A binder for this site on (3R)-3-hydroxyacyl-CoA dehydrogenase from hard ticks (Ixodidae) faced a mixed chemical problem. Loops bearing proline and other nonpolar residues lay alongside helices rich in glutamate, and covering such a surface strips water from charged groups as well as greasy ones. The binder was a nanobody of 122 residues, with three binding loops, CDR1 to CDR3.

Target sequence: MSLSGRLAVVTGGASGIGKAVCHALAALGAQVVVADINLDGATEVARSLPGSSSHTSVFLDVGYTESVEQLFAKIKESESVPVSIVVNCAGVPSLTPIVDTTDEEFDKVIQINLKGTFLVTRAAARAMMESAVADAVIVNIASILGKSGLINCSAYSASKGAVIALTKSVAQELAPHGIRCNAVLPGLTQTPMVSALSEEEEQMFVARTPLGRVGQPEEIAQAIAFLCCPSSSYVTGAALEVTGGYCM

Starting nanobody: QVQLQESGGGLVQPGGSLRLSCAASGFSIFLSRMSWVRQAPGEGREWVSSIRLWLGLTYYDDSVKGRFTIARDNVKNTLYLLMDSLKSDDTAVYYCTTIRYYFLFPPPIEVWGQGTQVTVSS

Folding the sequences together gives this model.
Amino acid sequence: MSLSGRLAVVTGGASGIGKAVCHALAALGAQVVVADINLDGATEVARSLPGSSSHTSVFLDVGYTESVEQLFAKIKESESVPVSIVVNCAGVPSLTPIVDTTDEEFDKVIQINLKGTFLVTRAAARAMMESAVADAVIVNIASILGKSGLINCSAYSASKGAVIALTKSVAQELAPHGIRCNAVLPGLTQTPMVSALSEEEEQMFVARTPLGRVGQPEEIAQAIAFLCCPSSSYVTGAALEVTGGYCM
Amino acid sequence: QVQLQESGGGLVQPGGSLRLSCAASGFSIFLSRMSWVRQAPGEGREWVSSIRLWLGLTYYDDSVKGRFTIARDNVKNTLYLLMDSLKSDDTAVYYCTTIRYYFLFPPPIEVWGQGTQVTVSS
């Protein structure tokens, strides 16, 4: 599998799954734009990526149209290769009983996880259609909780369920333009967020996972990389569970 | 083992400032709503401020808005309360607290620190 000559944008690329995606795509020869609200972290990731390509970092707050538009305008001005791969990894968790979830907390989760994915996807589609790139790919990171829900995760689960639906709608619309759009649904994955859980909380999820362990960000990233490659050319509109069997 | 430990209290003059710290051990404060609550002598507990750290959302009781700032240090797993323009009626024991939620078992439990005394007097 090779992504040589491809330009990829990864949102949320400074940490967790997004960082692992940046490394996986760069290892396949892609030039990566590491986009994150944490610009210093994104810069550190960009410098660490393998390959001879000139990887870059850009500030991005996915919740704001102006920030998303500025990202794509900067890429168009500064890069000779049009964007053909976009991976939406930016997101925020939420763990609060529904009766204690404020409107502000709900709105923020929706703004980042759902609206942010929509805004980046819309900008990516416009850029890919304008440049008429072949074999263009958008991958959205949802969650298995978008299918199953989970106690105390109502805002998060709703946002990730909506990302799954958004992905399927966009896939149908963009297929005539040679653009594939898929969602990946991780289970419990070793990230900074999981490191914040107690040992007891982690063990509860592991007990419900047939493979009996927490997944690694690199394992999620490999599934995403497959969806970015020509070897997945017949895959669009998918909601691919990468969960170790959790909630199968 | 989940523990919260406050520090940074003391005696201060009206108009003065203090920084309270709450060190968490046995869990990360990242996913939790962390709160400051105070109790003056002979009074009930009064909520002061809360933060949902991952979401960056902060909340304040009206009596402290504009004077108190809740903040965190991700590296030290520590919550702060920056108190400016202190008044005599801010005198209280200040507690750091959270509610531990579990996905299936057991019921949520309240976790409290032991408290730190703030005294505002001339």
């Amino acid at each position: 599998m090779s992504l040589s000559g491809r330009l990829a944008v990864v949102t949320g690329g400074a940490s967790g799954i997004g960082k692992a995606v940046c490394h996986a795509l760069a290892a396949l020869g892609a030039q990566v734009v590491v986009a994150d609200i944490n610009l210093d972290g994104a810069t550190e990731v960009a410098r660490s990526l393998p390959g001879s390509s000139s990887h870059t970092s850009v500030f991005l707050d996915v919740g704001y149209t102006e920030s998303v538009e500025q990202l794509f305008a900067k890429i168009k001005e500064s890069e000779s290769v049009p964007v053909s791969i976009v991976v939406n990894c930016a997101g925020v968790p939420s763990l609060t009983p529904i009766v204690d979830t404020t409107d502000e907390e709900f709105d923020k989760v929706i703004q980042i996880n759902l609206k942010g994915t929509f805004l980046v996807t819309r900008a990516a589609a416009r850029a890919m259609m304008e440049s008429a790139v072949a074999d263009a790919v958008i991958v959205n990171i949802a969650s298995i909780l978008g299918k199953s829900g989970l106690i105390n995760c109502s805002a998060y689960s709703a946002s990730k369920g909506a990302v799954i639906a958004l992905t399927k709608s966009v896939a149908q619309e963009l297929a005539p333009h040679g653009i594939r759009c898929n969602a990946v649904l991780p289970g419990l994955t070793q990230t900074p967020m999981v490191s914040a859980l107690s040992e007891e909380e982690e063990q509860m999820f592991v007990a419900r996972t047939p493979l009996g362990r927490v997944g690694q960000p690199e394992e999620i990233a490999q599934a995403i990389a497959f969806l970015c490659c020509p070897s997945s050319s017949y895959v669009t509109g998918a909601a691919l569970e990468v969960t170790g069997g959790y909630c199968m | 083992q989940v523990q919260l430990q406050e520090s940074g209290g003391g005696l201060v003059q009206p108009g003065g400032s203090l920084r309270l710290s709450c060190a968490a051990s046995g869990f990360s404060i990242f996913l939790s709503r962390m709160s400051w609550v105070r109790q003056a002598p002979g009074e009930g507990r009064e909520w002061v401020s809360s933060i949902r750290l991952w979401l960056g959302l902060t909340y304040y009781d009206d009596s402290v808005k504009g004077r108190f700032t809740i903040a965190r240090d991700n590296v030290k797993n520590t919550l702060y309360l920056l108190m400016d323009s202190l008044k005599s009626d801010d005198t209280a024991v200040y507690y750091c607290t959270t509610i531990r939620y579990y996905f299936l078992f057991p019921p949520p439990i309240e976790v409290w620190g032991q408290g730190t005394q703030v005294t505002v007097s001339s």

Every structure and outcome here came from computation, and none from experiment. Residues were numbered sequentially along each chain, not by an antibody scheme. Each variant was built on, and compared with, the best design so far, called the working design. All swaps were in the binder, and target residues are identified as such.

## Variant 1: W54->M, F103->H

W54 in CDR2 had rested on target V92 and P93, and F103 in CDR3 on target L95, L150, C153 and F205. Grafting W54->M and F103->H onto the starting design greatly loosened its predicted grip. No reliable bound arrangement emerged. Polar histidine may have suited that greasy patch poorly, but neither swap was isolated.

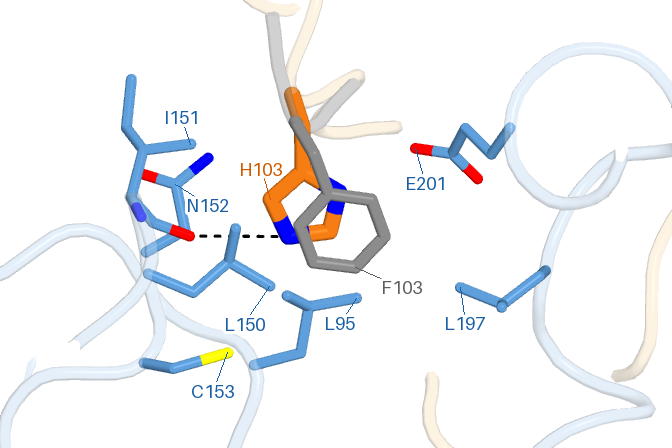
F103->H is shown near target L95, L150 and C153, with the old side chain gray, the new one orange and target residues blue. In every panel, a dashed line is a polar contact in that particular model; the text counts only contacts that most of the models share.

## Variant 2: S28->F, L55->W, Y101->K

S28 in CDR1 had touched target A196, L55 in CDR2 target V92, E105 and V109, and Y101 in CDR3 target P97. With S28->F, L55->W and Y101->K, the modelled association was strongly disfavored. The binder could not be placed with certainty, so crowding by the larger rings remained only a guess.

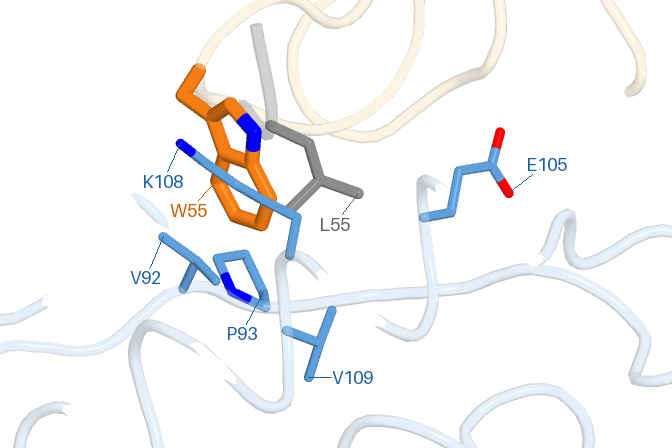
L55->W is shown near target V92, E105 and V109, with the variant laid onto the earlier design's pose.

## Variant 3: R33->H, L55->R

R33 in CDR1 had formed a salt bridge with target E105, while L55 lay against target V92, E105 and V109. R33->H and L55->R left the nanobody a roughly equal binder in the prediction, and were not kept.

H33 touched and hydrogen-bonded to target T96, whereas R55 only grazed target I37. Binder F30 gained target P93 and binder L53 gained target E105 and K108, though binder R52 lost its bond to target T96. The new contacts plausibly offset the losses.

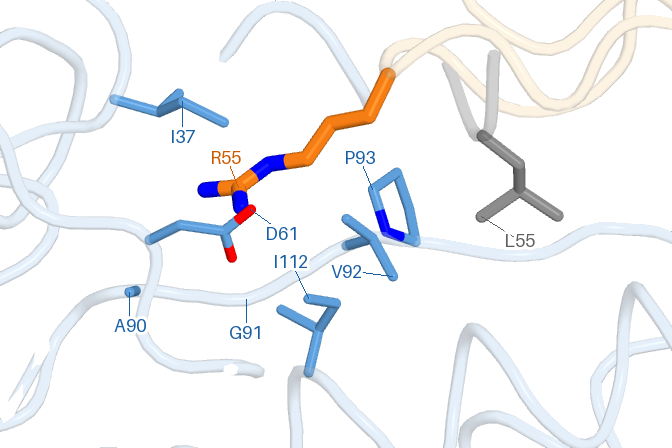
L55->R is shown with target I37, V92 and P93.

## Variant 4: W54->S, L104->G

W54 had covered target V92 and P93, and L104 in CDR3 had leaned on target M204. Under W54->S and L104->G, the predicted affinity moved sharply upward, and this became the working design.

S54 still touched target P93 and now hydrogen-bonded to its backbone, while G104 merely brushed target I151. Binder F30 also reached target P93, and binder R33 bonded to the backbone of target D100. Even a greasy loop has polar backbone groups, which a small hydroxyl may have served better than a bulky ring. The credit could not be divided between the swaps.

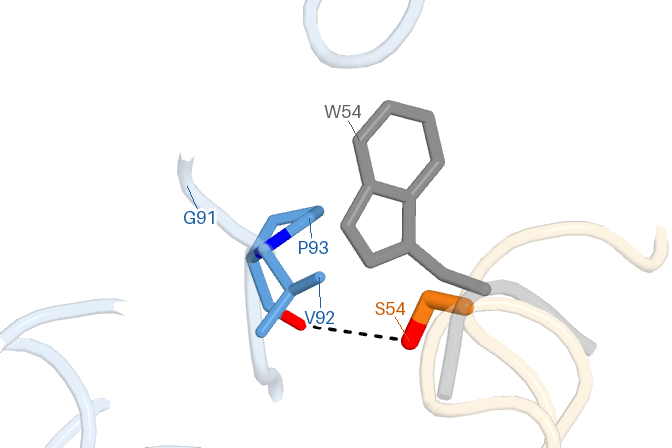
W54->S is shown with target G91, V92 and P93.

## Variant 5: S28->L, Y101->V

S28 had touched target A196, and Y101 had rested on target P97 while hydrogen-bonding to target D100. S28->L and Y101->V left the nanobody a weaker predicted binder. L28 met target S195 and A196, and V101 met target L95, P97 and N152 without the hydrogen bond. Touching more residues did not ensure a better fit, and the contacts gave no clear cause.

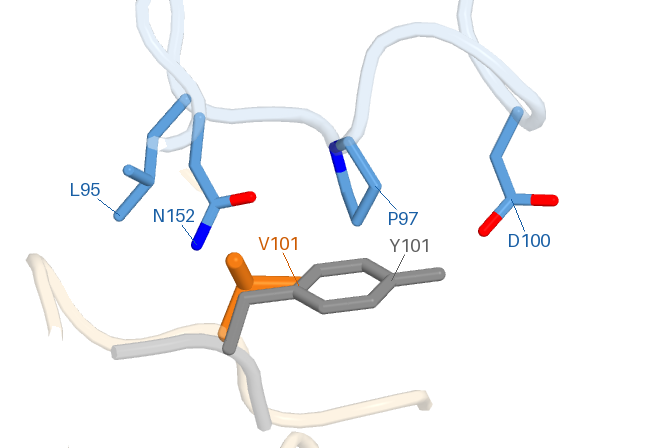
Y101->V is shown with target L95, P97, D100 and N152.

## Variant 6: S54->G

S54 had sat against target P93 and bonded to its backbone. The computed effect of S54->G on affinity was detrimental. G54 scarcely reached target V92. Binder F30 lost target A196 and binder R52 lost its bond to the target L95 backbone, although binder R100 gained one to the target A196 backbone. This lone swap suggested that serine offered more than smallness, probably through its hydroxyl.

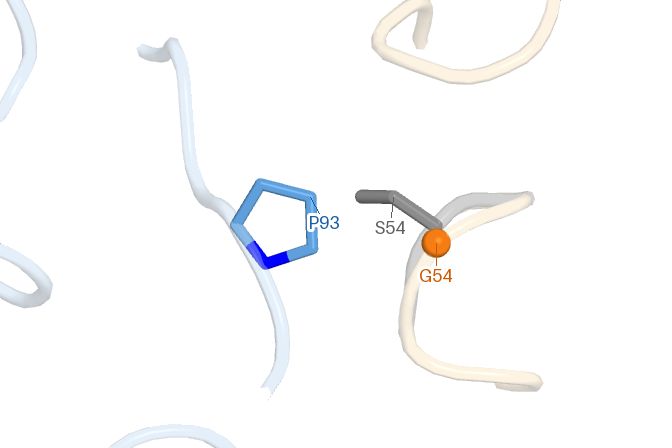
S54->G is shown with target P93.

## Variant 7: F30->L, R52->Q, S54->Y

F30 in CDR1 had spanned target P93 and A196, and S54 had bonded to target P93. R52 in CDR2 had hydrogen-bonded to target L95 and T96 and paired its charge with target E105. Adding F30->L, R52->Q and S54->Y greatly loosened the modelled grip.

L30 held no lasting contact, Q52 only skimmed target T96 and E105, and Y54 lay on target V92 and P93 without the backbone bond. These combined losses apparently outweighed gains elsewhere, including a hydrogen bond from binder Y59 to target T102.

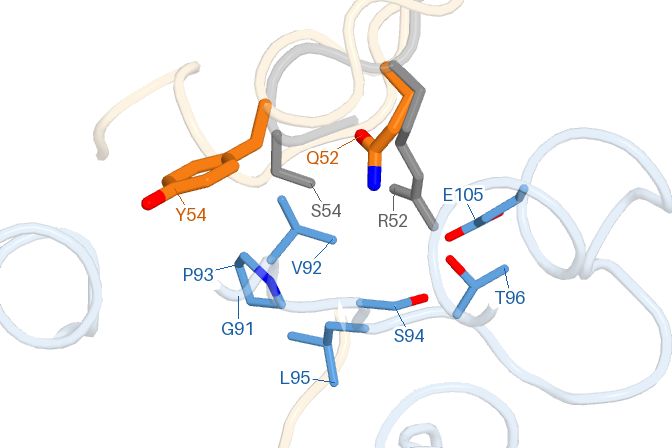
R52->Q and S54->Y are shown with target V92, P93, T96 and E105.

## Variant 8: R52->S, L53->V, L57->I

Within CDR2, R52 had engaged target L95, T96 and E105, L53 had lacked a steady partner, and L57 had lain along target E104, E105 and K108. For the binder carrying R52->S, L53->V and L57->I, the predicted association was favored, and all three swaps were carried forward.

S52 hydrogen-bonded to target E105, V53 stayed unengaged, and I57 kept leucine's partners. Binder L55 gained target K108, and binder Y59 touched and bonded to target T102. Removing the long arginine may have let the loop settle against the helix, though no swap was tested alone.

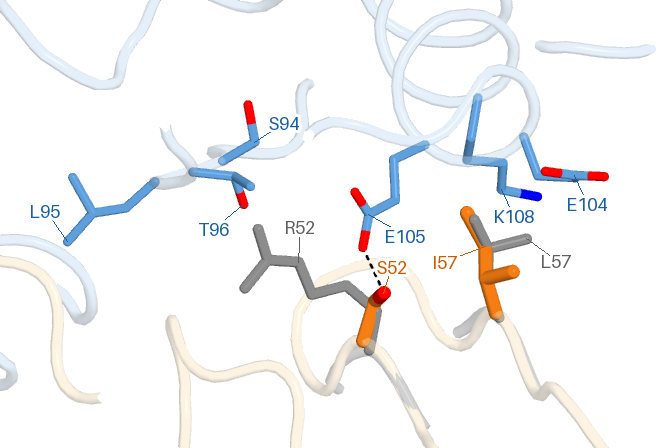
L57->I and R52->S are shown with target T96, E104, E105 and K108.

## Variant 9: R33->T, L55->V

R33 had held target E105 by a salt bridge and the target D100 backbone by a hydrogen bond, while L55 covered target V92, E105, K108 and V109. R33->T and L55->V left a binder expected to be weaker. T33 had no stable partner, V55 kept only target K108, and binder S52 and I57 lost packing against target E105. Both replacements were probably too short, and little made up for them.

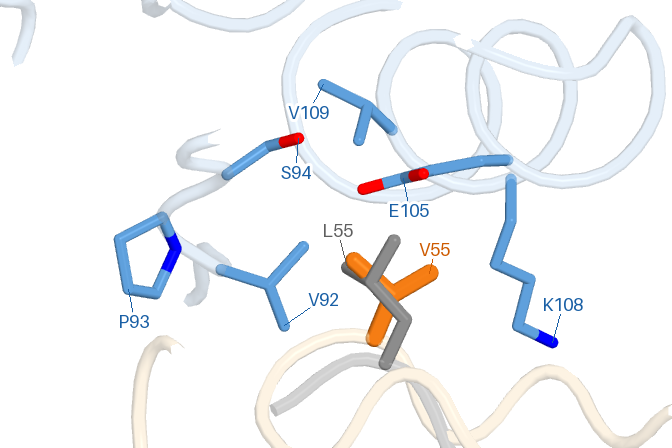
L55->V is shown with target V92, E105, K108 and V109.

## Variant 10: R33->V, L55->Y, Y59->K

R33 had engaged target D100 and E105, L55 the patch around target V109, and Y59 in CDR2 target T102. Under R33->V, L55->Y and Y59->K, the computed affinity moved steeply downward. No trustworthy placement was found. Disturbing several contacts along one stretch of the target may have been too much to absorb.

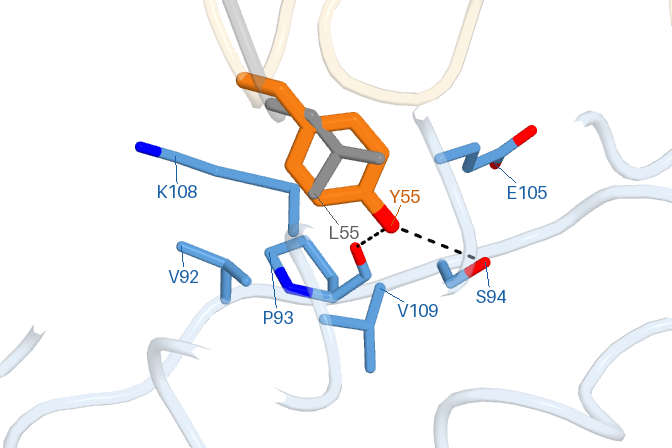
L55->Y is shown with target V92, E105, K108 and V109.

## Variant 11: L55->N, I57->H, Y59->I

L55 and I57 had together covered target V92, E104, E105, K108 and V109, and Y59 had bonded to target T102. The predicted effect of L55->N, I57->H and Y59->I was severely detrimental. The complex was too uncertain for contacts to be read. Glutamate and lysine have nonpolar stems beneath their charges, which the aliphatic residues at 55 and 57 may have covered better.

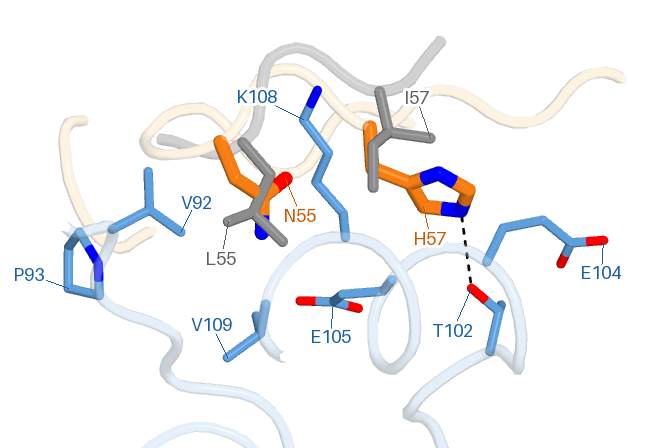
L55->N and I57->H are shown with target V92, E104, E105, K108 and V109.

## Variant 12: S28->N, Y102->H, F103->G

S28 had touched target A196, and Y102 in CDR3 had leaned on target E201 while its backbone bonded to target N152. F103 had nestled among target L95, L150, C153, M193, L197 and F205. Grafting on S28->N, Y102->H and F103->G loosened the predicted grip.

N28 kept target A196, but H102 hardly met target E201, and G103 only grazed target I151 and E201. Emptying the nonpolar pocket seemed the likeliest cost, though the other swaps could have contributed.

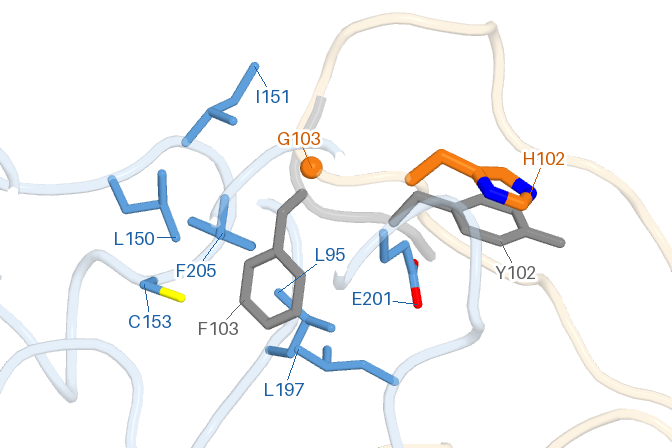
F103->G and Y102->H are shown with target L95, L150, E201 and F205.

## Variant 13: Y101->L

Y101 had lain on target L95 and P97 and hydrogen-bonded to target D100. With Y101->L, the modelled association was about on par with the working design, which kept its tyrosine. L101 retained both nonpolar partners but not the hydrogen bond, and binder S52 lost its bond to target E105. Packing therefore seemed to matter more here than either bond.

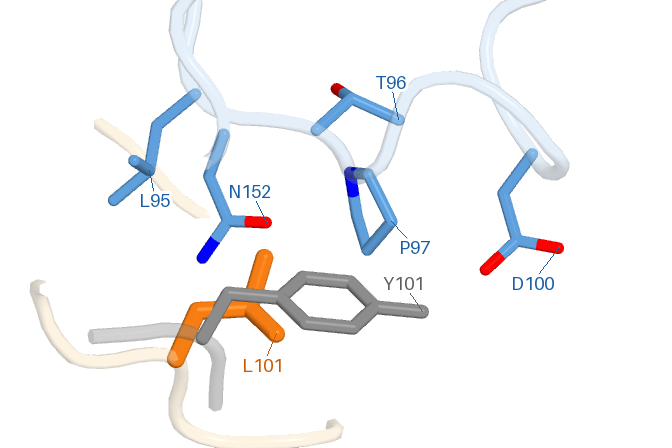
Y101->L is shown with target L95, P97 and D100.

## Variant 14: Y102->S

Y102 had rested against target E201, with its backbone bonded to target N152. Y102->S left the nanobody a stronger predicted binder and entered the working design.

S102 kept the backbone bond, which needed no ring. Binder P106 now met target E200 and E201 and binder Y101 reached target T96, although binder S52 lost its bond to target E105. The smaller side chain probably let CDR3 settle closer to the acidic helix.

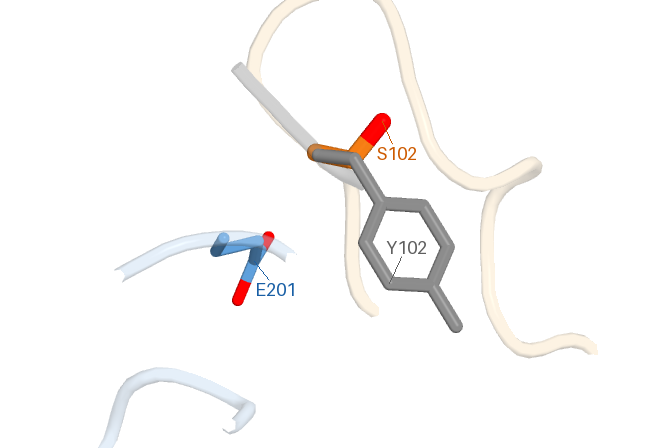
Y102->S is shown with target E201.

## Variant 15: L31->M, Y59->N, R100->Y

L31 in CDR1 had touched target P93, L95 and A196, and Y59 had bonded to target T102. R100 in CDR3 had bonded to the target A196 backbone and formed a salt bridge with target E201. Under L31->M, Y59->N and R100->Y, the expected affinity fell sharply.

M31 lay on target P93, S94, L95 and M193, N59 only brushed target E104, and Y100 hydrogen-bonded to target E201. Binder P106 lost its contacts. Giving up both the charge pair and the bond to target T102 was a plausible cause.

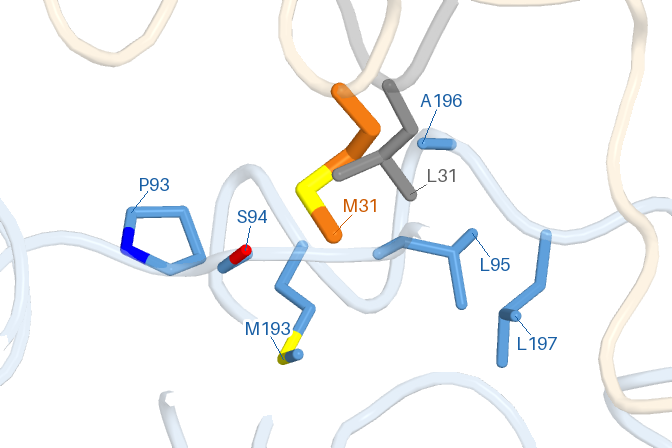
L31->M is shown with target P93, L95, M193 and A196.

## Variant 16: F30->Q, F103->N

F30 had covered target P93, M193 and A196, and F103 had filled the pocket around target L95, L150 and F205. The computed effect of F30->Q and F103->N was strongly detrimental. Q30 just skimmed target P192 and A196, while N103 reached only target L150, I151 and F205. Amides are costly to remove from water, so they probably made poor substitutes for rings on these greasy surfaces.

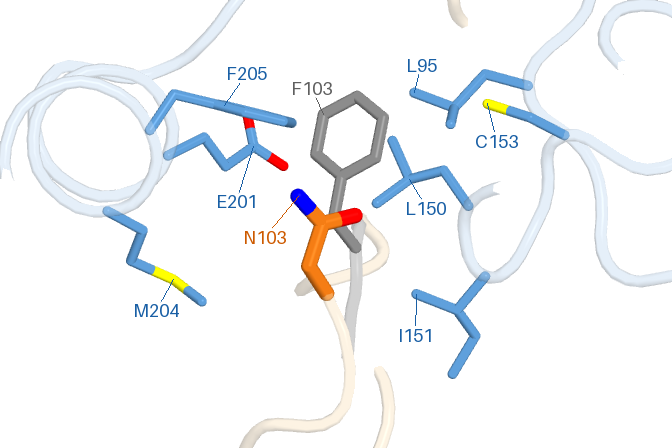
F103->N is shown with target L95, L150, I151 and F205.

## Variant 17: F30->M, S52->A, Y101->R

F30 had touched target P93, M193 and A196, and S52 target E105. Y101 had lain on target T96 and P97 and bonded to target D100. Adding F30->M, S52->A and Y101->R greatly loosened the predicted grip.

M30 shifted to target P192 and M193, A52 stayed on target E105, and R101 kept target P97 while forming a salt bridge with target D100. Binder R100 lost its bond to target A196, and binder P106 lost its contacts. The new charge pair apparently could not repay the disturbed fit.

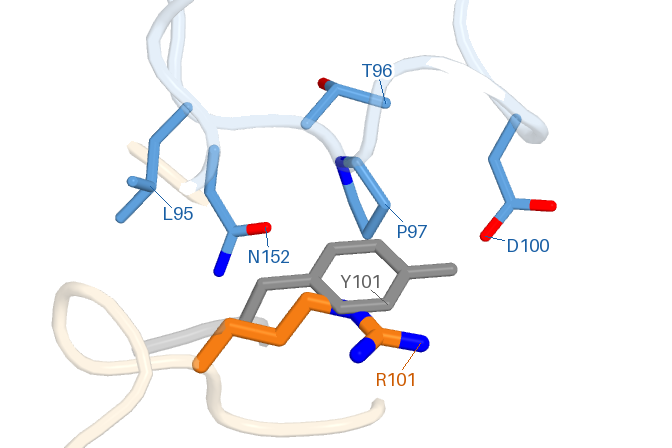
Y101->R is shown with target T96, P97 and D100.

## The resulting design and its interface

The best design overall carried W54->S, L104->G, R52->S, L53->V, L57->I and Y102->S. It was predicted to bind far better than the start, with a confidently modelled interface.

Final nanobody: QVQLQESGGGLVQPGGSLRLSCAASGFSIFLSRMSWVRQAPGEGREWVSSISVSLGITYYDDSVKGRFTIARDNVKNTLYLLMDSLKSDDTAVYYCTTIRYSFGFPPPIEVWGQGTQVTVSS

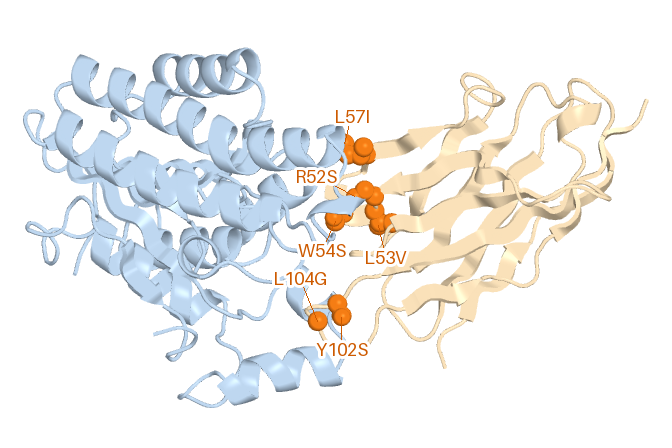
The whole final complex is shown with the target pale blue, the binder pale orange and the side chains that differ from the start as orange spheres.

The predictions favored nonpolar anchors: binder F103 in the pocket around target L150 and F205, binder F30 and L31 over target P93 and A196, and binder L55 and I57 along the helix bearing target K108. Around these, they favored binder R33 and R100 opposite target E105 and E201, and binder Y59 at target T102. These positions were changed only in combination, so their individual weights remained inferences, and R33->H with L55->R was tolerated.

Single swaps gave firmer guidance. The predictions preferred serine to glycine at binder position 54 and serine to tyrosine at 102, and accepted tyrosine or leucine at 101. Small residues at 52 and 104 were also part of favorable combinations. The changes to avoid, as far as the variants could show, were polar replacements for the rings at 30 and 103, bulky residues at 54, aromatic ones at 55, and removal of the arginine at 33 or 100 without compensating contacts.